The target is a DUF4440 domain-containing protein from a Deltaproteobacteria bacterium, and the site considered here poses a mixed chemical problem. A helical surface presents exposed isoleucines beside a lysine, two glutamates and a polar edge. Next to it, a sheet offers aromatic side chains bordered by more acidic residues. A binder has to cover the greasy and aromatic surface without stranding charge or burying polar groups unpaired. The binder is a nanobody, numbered here sequentially along the chain. Every structure and every outcome below is computed by a structure prediction model; none has been measured in an assay, and whether any of these designs really binds is unknown.

Target sequence: MHFRDKNLFVCVSAFAIIFSGCASNEPPDQQSELKTIIAKYNNAIVEAYKNQNFEYLTQVATEEELNKIGIIINSYRQSDQIMEAEIRKIDFREVKIDGDKAVVKTSEDWSYRWLNYKTGQEVEPPQDIHYELLYQVIKKDGKWLVDAVEEIKEGNKS

Starting binder sequence: QVQLQESGGGLVQPGGSLRLSCAASGRTSNDNYMSWFRQAPGKEREFVAVALSPDGGTFYADSVQGRFTVSRDDAKNTVYLQMNSLKPEDTAVYYCAIIIVPEPPVSRLYWGQGTQVTVSA

Structure prediction before any mutation:
Amino acid sequence: MHFRDKNLFVCVSAFAIIFSGCASNEPPDQQSELKTIIAKYNNAIVEAYKNQNFEYLTQVATEEELNKIGIIINSYRQSDQIMEAEIRKIDFREVKIDGDKAVVKTSEDWSYRWLNYKTGQEVEPPQDIHYELLYQVIKKDGKWLVDAVEEIKEGNKS
Amino acid sequence: QVQLQESGGGLVQPGGSLRLSCAASGRTSNDNYMSWFRQAPGKEREFVAVALSPDGGTFYADSVQGRFTVSRDDAKNTVYLQMNSLKPEDTAVYYCAIIIVPEPPVSRLYWGQGTQVTVSA
């Protein structure tokens, strides 16, 4: 077993106290705040589709994202379909913050099925799917809101 | 990539009518929703109307219900907005938008450049 005494001290960590002039004030952890908003958005979107009500998203998404989801939900309602989803796993890959904008990349495992609204019966069996996603997040009135969610395609890195 | 081109905007008197068109090119025709939004000066962009595909259903913002009619011609990949009984508060830049849902919960929204509608005496 390799030794735990390899904290090579580059220890710099200790040293970092001095250098972390900018970090020594213990600034808010914006990465943690962004991960929290994305988790809340994902719970809200699952509830919005299940209950066919975009208002679940009002505290976590911009008006443009709300309008898009509302149109999609209305389409499902007119087709007598409900999407029921479960998020099995979310891994945060990258968080980039630039002022009041942020980009968060994730790797997510989902399961979803379609139910008939009128009968409550399963129309299509559960499907497992993996996503590589990019969240565009903006700060408005002191709150981070999800503005867009896009699929990352291989070879299409920003 | 989807490209959208609006036409039909202009100046009209209160009570008048206009018909907007928006042609889509690129990858279209799967599950998509062709829609209209508008933005008045100093306000956020707001939903106006959508035409659903493939079932052809429609729905409208409350402020335009009964006055505006959205329709689409899928052979031409074109959405229309017939605007009747126009009021000064309908003055805005009108944007065509298409929503493409390749796989829930993923969706994409594409915008046109906008066309000005001015309702004034």

On the target, I71 and I72 form the center of the helical patch, with K68, E63 and E64 on one side and N74, S75 and Q78 on the other. The sheet contributes M83, W110, Y112, I129 and Y131, with E150 and E151 nearby. In the starting model, the binder's Y33, F37, F47, V50 and I99 cover the isoleucines, L52 rests on S75, and S107 hydrogen-bonds to K68. Binder residues E103 to V106 reach the sheet, while L109 and W111 lie against E64. This starting binder is the first baseline.

## Design 1: L52F, I99F and S107N

The triple mutation L52F, I99F and S107N is expected to weaken the complex with the target greatly, so the baseline stays as it is. In the baseline, L52 touches S75, I99 fills the space over K68, I71 and I72, and S107 hydrogen-bonds to K68. The model finds no reliable placement for the variant, so its new contacts cannot be read. Two larger aromatic rings may be hard to fit here, but the three mutations cannot be separated.

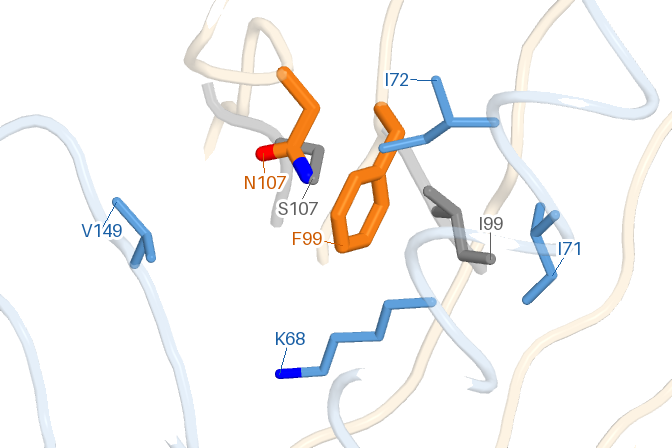
Modelled close-up of S107N and I99F near target residues K68, I71, I72 and V149, with the old side chains in gray, the new ones in orange and the target in blue. Throughout, dashed lines are the polar contacts of just the one model drawn; a bond that most other predictions lack is treated as absent in the text.

## Design 2: L52Y

The predicted effect of L52Y is favorable for binding, and Y52 enters the baseline. Where L52 touches only S75, the tyrosine lies against I71, N74, S75 and Q78, and its side chain hydrogen-bonds to N74 and to the backbone of I71. A likely reason is that tyrosine combines a broad ring with a polar hydroxyl, which suits a place where an isoleucine meets a polar edge. The backbone hydrogen bond from S107 to K68 is lost, though the modelled gain outweighs it.

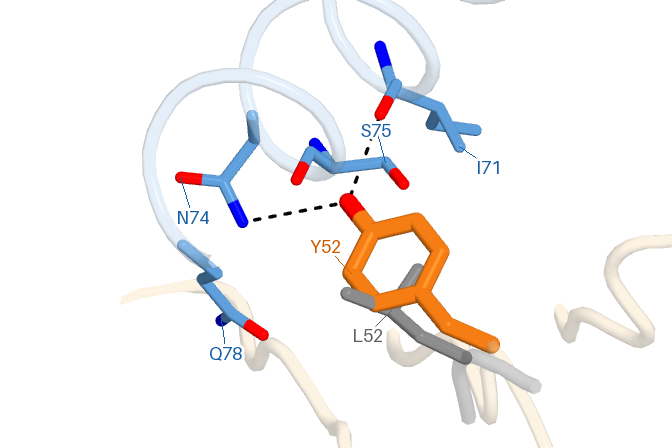
Modelled close-up of L52Y beside target residues I71, N74, S75 and Q78.

## Design 3: P54S, V101I and P105G

Benchmarked against the baseline, the variant carrying P54S, V101I and P105G ranks lower for predicted binding, and the baseline is kept. P105 packs against the target's Y49, M83, W110 and Y131; G105 retains only a backbone hydrogen bond to Y131. I101 gives up the contact that V101 has with I72 and brushes W114 instead, while residue 54 has no steady target contact in either form. The whole binder also shifts. Loss of the side chain at 105 plausibly uncovers the aromatic pocket, but the mutations come together and the share of each is unknown.

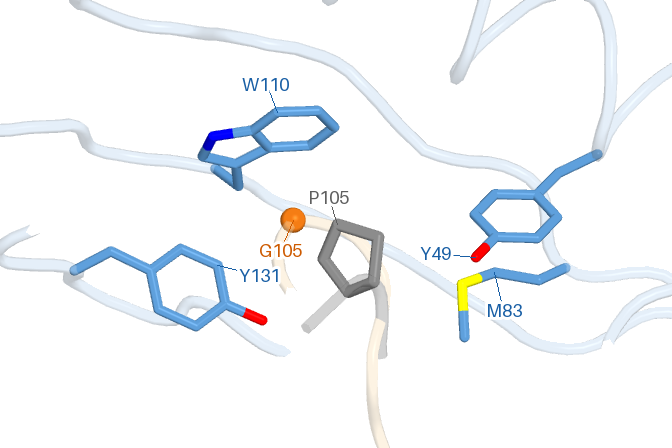
Modelled close-up of P105G near target residues Y49, M83, W110 and Y131.

## Design 4: I100N

I100N gives a worse binder by prediction, and the baseline is unchanged. Neither I100 nor N100 steadily touches the target, so the cause is not a lost direct contact. Around it, I99 no longer touches K68, V101 leaves I72, and T58 loses its backbone hydrogen bond to Q78, while V106 gains L133. Replacing a greasy side chain with a polar one may disturb the CDR3 loop from within, although the contacts alone do not establish this.

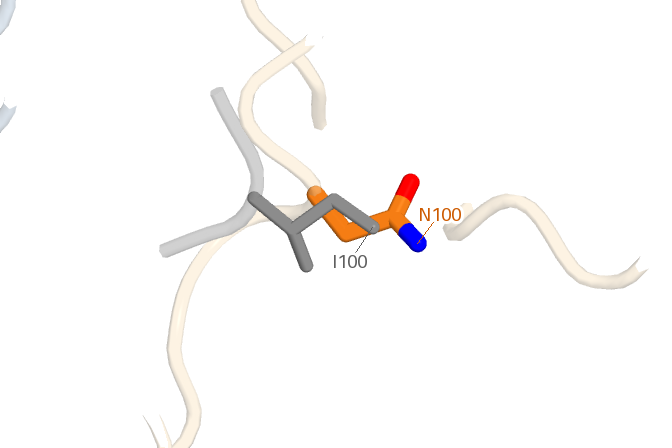
Modelled close-up of I100N, with the old binder laid onto the new pose and no target residue close enough to be drawn.

## Design 5: I99V

The I99V variant is predicted to bind the target far worse, so I99 stays in the baseline. V99 still rests on the same three target residues, K68, I71 and I72. The visible losses lie nearby, where F47, V50 and Y52 all give up their contacts with I71. Valine is slightly smaller than isoleucine, and the smaller side chain may leave the greasy patch less well filled. The size of the predicted drop is still larger than the contacts at position 99 would suggest.

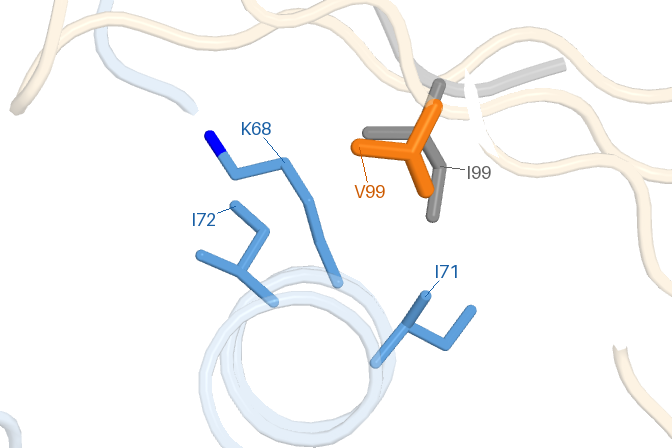
Modelled close-up of I99V over target residues K68, I71 and I72.

## Design 6: I99V and L109M

Together, I99V and L109M are expected to weaken the complex with the target, and the baseline remains in place. V99 again keeps K68, I71 and I72. At the other position, L109 lies against E64, whereas M109 moves its contact to K68. The like-charge approach of R108 to K153 also disappears. This drop is smaller than the one predicted for I99V alone, and L109M is the only difference between the two variants. The methionine therefore seems to offset part of the cost of valine, at least in this setting.

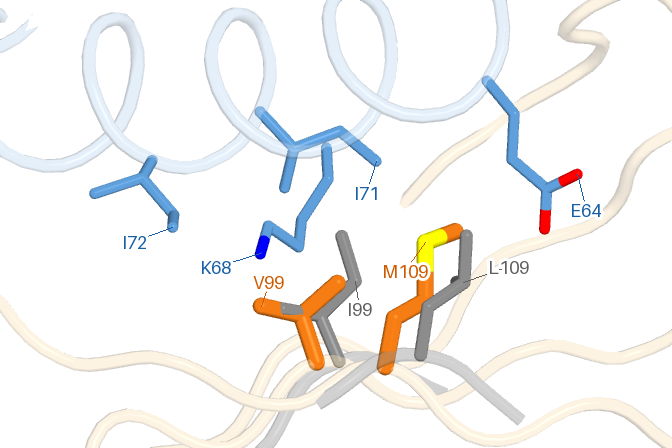
Modelled close-up of I99V and L109M near target residues E64, K68, I71 and I72.

## Design 7: V106P, S107Y and L109P

For V106P, S107Y and L109P combined, the modelled effect is strongly unfavorable for binding, and the baseline does not change. V106 normally packs on Y131, S107 hydrogen-bonds to K68, and L109 covers part of E64. No trustworthy arrangement emerges for the variant, so the fate of these contacts is unclear. Two added prolines restrict the backbone, and tyrosine is much bulkier than serine; either change could disrupt this end of CDR3, but the test does not say which matters.

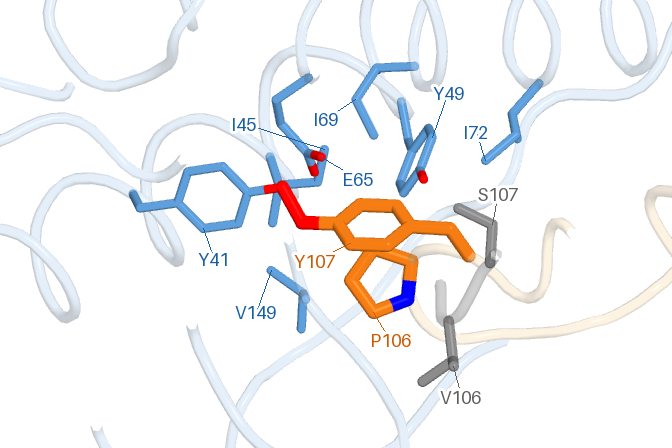
Modelled close-up of S107Y and V106P, with target residues Y41, I45, Y49, E65, I69, I72 and V149 drawn.

## Design 8: D31I, I99T and P105L

Benchmarked against the baseline, the D31I, I99T and P105L variant ranks far lower for predicted binding and is not carried forward. D31 has no steady contact with the target, but I99 covers K68, I71 and I72, and P105 sits among Y49, M83, W110 and Y131. The model does not settle on a binding arrangement for the variant. Threonine is more polar than isoleucine and so a poorer match for the target's isoleucines, which may contribute; the effects of the other two mutations remain entangled with it.

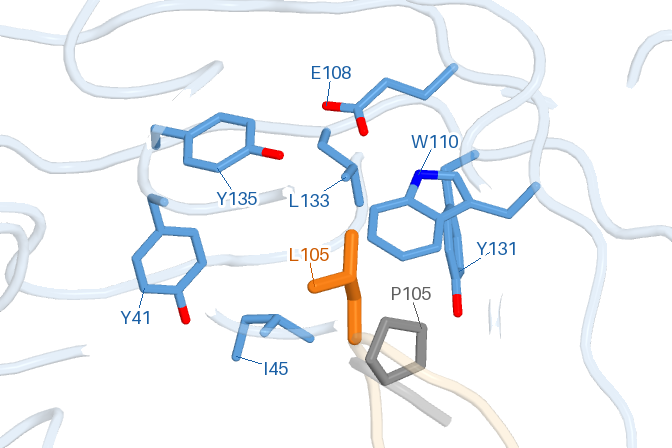
Modelled close-up of P105L, with target residues Y41, I45, E108, W110, Y131, L133 and Y135 drawn.

## Design 9: T28I

T28I makes no real change in predicted binding, and the baseline keeps T28. Neither the threonine nor the isoleucine has a steady target contact. The modelled pose differs from the baseline's, yet the ranking is about the same. Position 28 appears to tolerate this change from a polar to a greasy side chain, and the contacts give no reason to prefer either.

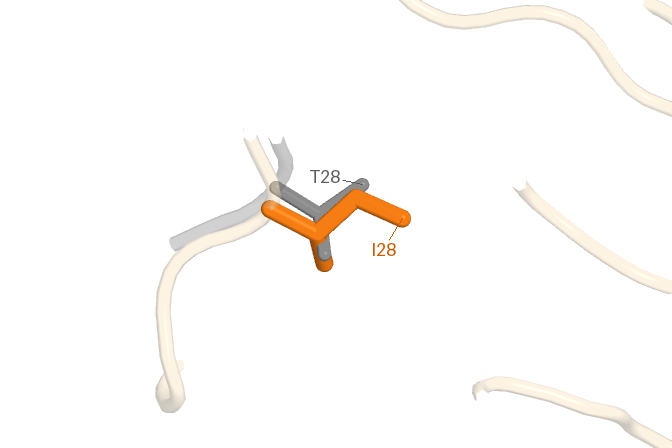
Modelled close-up of T28I, with the old binder laid onto the new pose and no target residue close enough to be drawn.

## Design 10: D31P, E103R and P105G

The variant with D31P, E103R and P105G is predicted to bind the target far worse, leaving the baseline as before. E103 packs on I129 but lies near E151, a pairing of like charges that arginine could in principle reverse. P105G, however, also removes the side chain that occupies the aromatic pocket. No dependable pose is obtained, so it cannot be seen whether R103 meets E151, and the result says nothing certain about the arginine by itself.

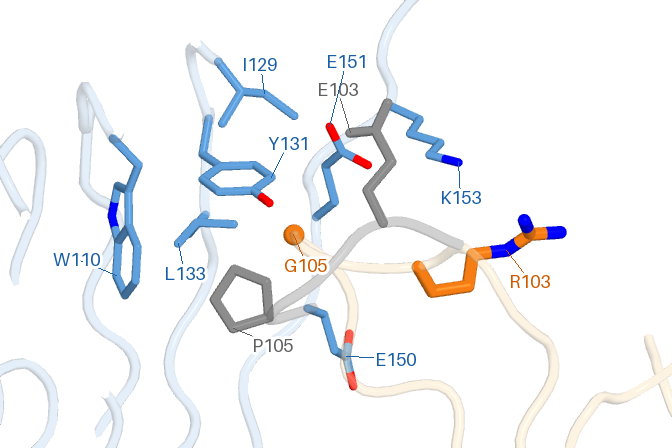
Modelled close-up of P105G and E103R, laid onto the earlier design's pose, with target residues W110, I129, Y131, L133, E150, E151 and K153 drawn.

## Design 11: Y33T, Y52N and L109F

Combining Y33T, Y52N and L109F is expected to weaken the complex with the target greatly, and the baseline holds. Y33 packs on I72 and S75 and hydrogen-bonds to S75, while Y52 spans I71, N74, S75 and Q78. The mutations remove both rings and place a new one at 109, where L109 touches E64. The variant has no well-defined pose. Loss of aromatic surface over the helix is a reasonable suspect, though L109F could also contribute.

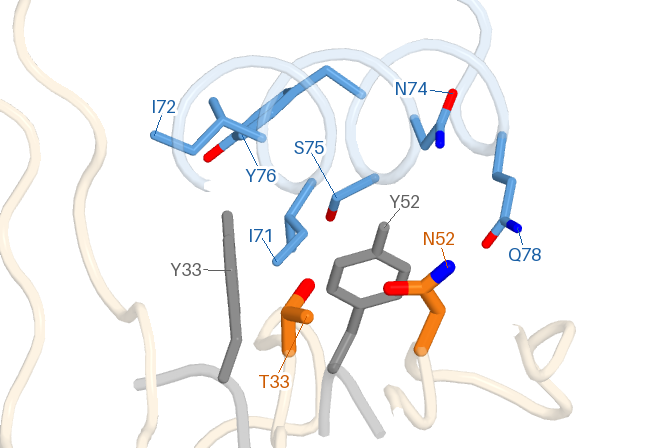
Modelled close-up of Y52N and Y33T near target residues I71, I72, N74, S75, Y76 and Q78.

## Design 12: S107T and R108H

The predicted effect of S107T with R108H is unfavorable for binding, and the baseline retains both original residues. T107 preserves the hydrogen bond to K68 and the packing on it, and even adds contact with I72. R108 sits near K153, a like-charge approach; H108 escapes that but only grazes E151. On paper little is lost, so the contacts do not explain the lower ranking, and the two mutations cannot be told apart.

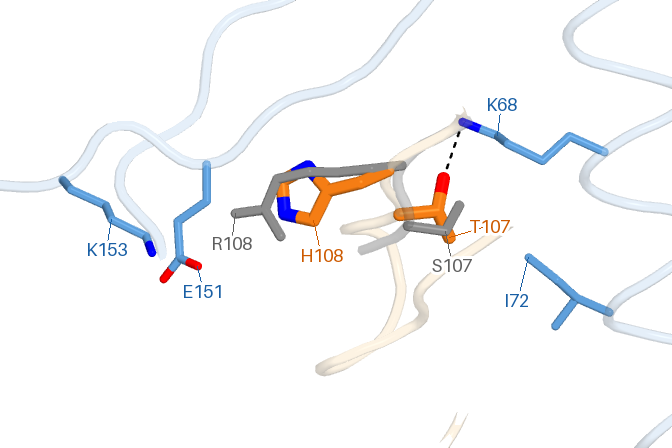
Modelled close-up of S107T and R108H near target residues K68, I72, E151 and K153.

## Design 13: Y33E

Benchmarked against the baseline, the Y33E variant ranks far lower for predicted binding, so Y33 is retained. E33 keeps a hydrogen bond to S75 but loses the tyrosine's packing on I72 and S75. The pose shifts, and F37, F47 and V50 all come away from I71; new contacts from P104 to W110 and from P105 to L133 do not compensate. A charged side chain is probably a poor substitute for an aromatic ring beside isoleucines.

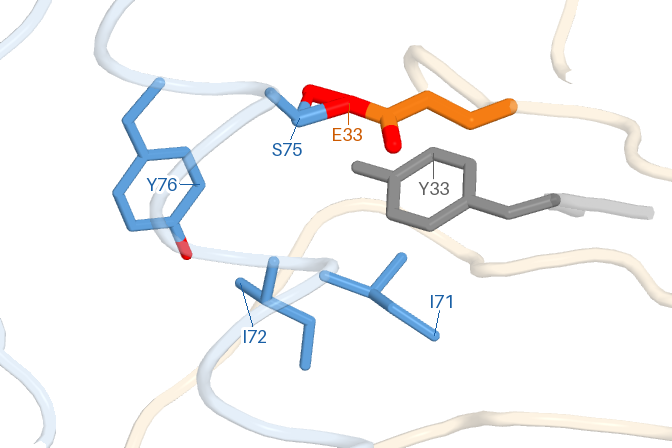
Modelled close-up of Y33E near target residues I71, I72, S75 and Y76.

## Design 14: T58A, E103R and P105F

T58A, E103R and P105F together make a better binder by prediction, and all three enter the baseline. R103 replaces the like-charge approach to E151 with a salt bridge, packs on I129, Y131 and E151, and hydrogen-bonds through its side chain to the backbone of H130. F105 keeps the contacts of P105 with Y49, M83, W110 and Y131 and adds A85. A58 retains the backbone hydrogen bond to Q78. Elsewhere, S107 regains its backbone hydrogen bond to K68, and R108 forms a salt bridge with E150. Opposite charge at 103 and a larger aromatic surface at 105 both fit the gain, but their shares are not resolved.

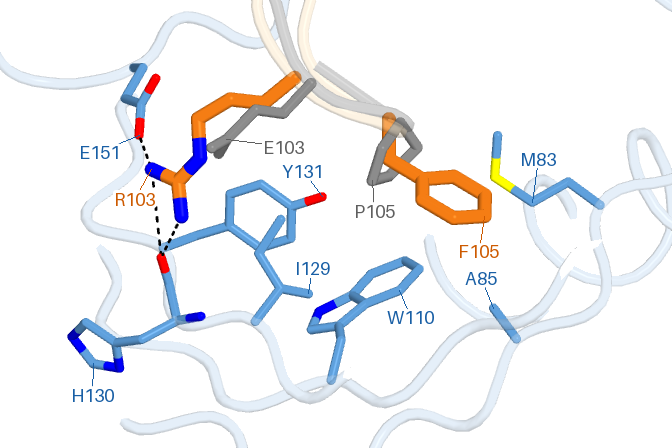
Modelled close-up of P105F and E103R near target residues M83, A85, W110, I129, H130, Y131 and E151.

## Design 15: P102T and L109M

The P102T and L109M variant is predicted to bind the target better, and both mutations join the baseline. Residue 102 has no steady target contact before or after. M109 leaves E64 for K68, as it does in design 6, and F59 gains contact with I71 and S75. There are losses too: Y52 gives up its hydrogen bonds to N74 and the backbone of I71, and A58 loses its backbone hydrogen bond to Q78. The added greasy contact may outweigh them, but the contacts do not settle which mutation is responsible.

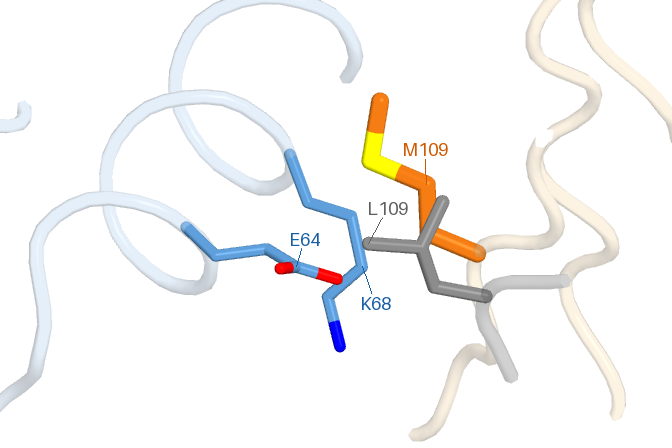
Modelled close-up of L109M near target residues E64 and K68.

## Design 16: F105I

F105I is expected to weaken the complex with the target, and the baseline keeps F105. I105 still packs on Y49, M83 and W110, and exchanges A85 for Y131, while neighboring P104 loses M83. The contact lists are similar, so the likely difference is in the side chain itself: isoleucine is greasy but smaller than phenylalanine and has no ring to offer the target's aromatic residues.

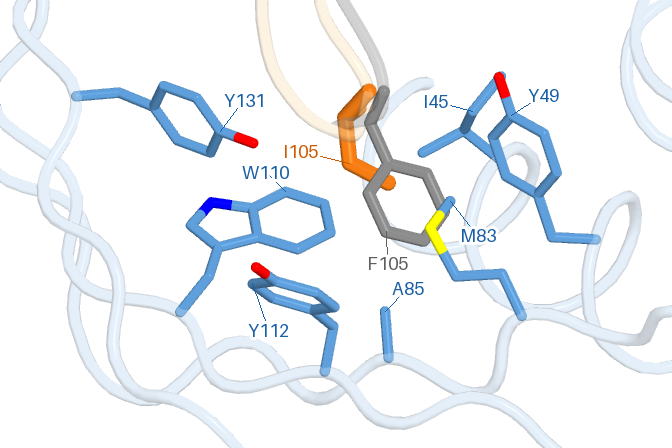
Modelled close-up of F105I near target residues I45, Y49, M83, A85, W110, Y112 and Y131.

## Design 17: R103K

The modelled effect of R103K is neutral for binding, and the baseline stays with arginine. K103 reproduces the salt bridge with E151, the hydrogen bond to the backbone of H130 and the packing on I129 and E151, and it also touches Y131. Both side chains are long and positively charged, which probably explains why the model ranks them about equally.

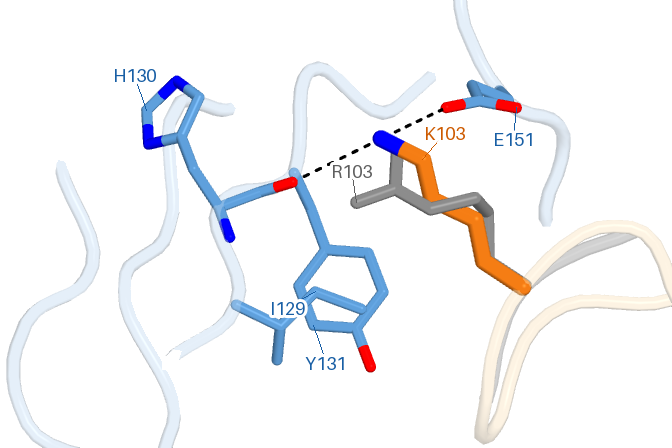
Modelled close-up of R103K near target residues I129, H130, Y131 and E151.

## Design 18: V106T and R108G

Benchmarked against the baseline, the V106T and R108G variant ranks far lower for predicted binding, and the baseline is not replaced. T106 still packs on Y131. R108 makes only slight contact with K68 and E150, and G108 makes none. F59 also loses S75, and P104 loses I129. Glycine may loosen the loop, and threonine is more polar than valine, but the direct contacts account poorly for so large a drop.

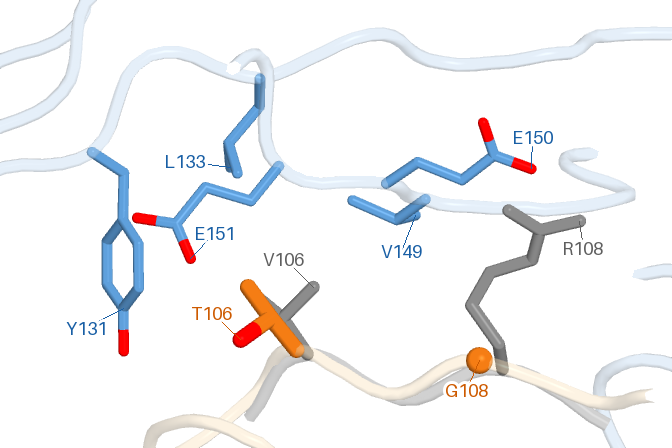
Modelled close-up of V106T and R108G near target residues Y131, L133, V149, E150 and E151.

## The overall best design

The best design is the baseline reached at design 15. It carries L52Y, T58A, P102T, E103R, P105F and L109M, and is predicted to bind far better than the starting binder.

Final binder sequence: QVQLQESGGGLVQPGGSLRLSCAASGRTSNDNYMSWFRQAPGKEREFVAVAYSPDGGAFYADSVQGRFTVSRDDAKNTVYLQMNSLKPEDTAVYYCAIIIVTRPFVSRMYWGQGTQVTVSA

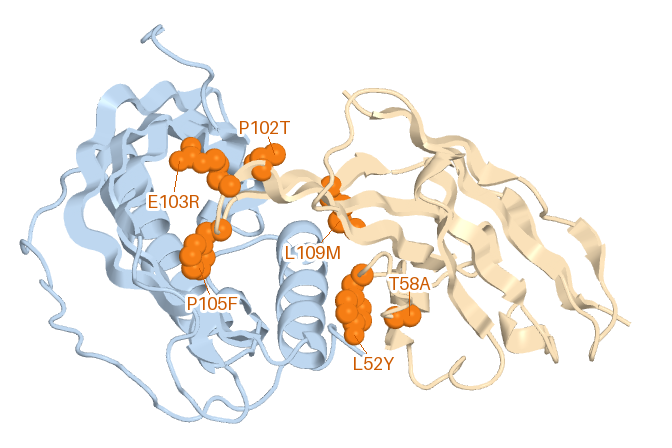
The whole modelled complex, with the target in pale blue, the binder in pale orange and the side chains that differ from the start shown as orange spheres.

## What this target wants from a binder

The predictions favor a binder that covers the helical isoleucines closely. Position 99 is best left as isoleucine: valine alone is costly, and the variants with phenylalanine or threonine there also fall, though in company. Position 33 favors tyrosine, since glutamate keeps a hydrogen bond to S75 but loses the packing. At 52, tyrosine is preferred to leucine for the border between I71 and the polar edge; the phenylalanine and asparagine variants fare badly, but only within combinations.

At the sheet, position 103 favors a long, positively charged side chain facing E151, and arginine and lysine appear interchangeable. The arginine arrives in a successful group and also appears in a failed one, so its separate value is unproven. Position 105 favors phenylalanine over isoleucine among Y49, M83, A85 and W110. Glycine and leucine there occur only in combinations that lose ground.

Around K68, serine at 107 is the safest choice, as every variant that replaces it ranks lower, always alongside other mutations. Methionine at 109 is promising but never tested alone. What to avoid, on these predictions, is acid near the isoleucines, trimming at 99, and an empty position at 105. Contact with the target is not the only guide: I100N ranks lower without touching it, so residues that may support the CDR3 loop also deserve care.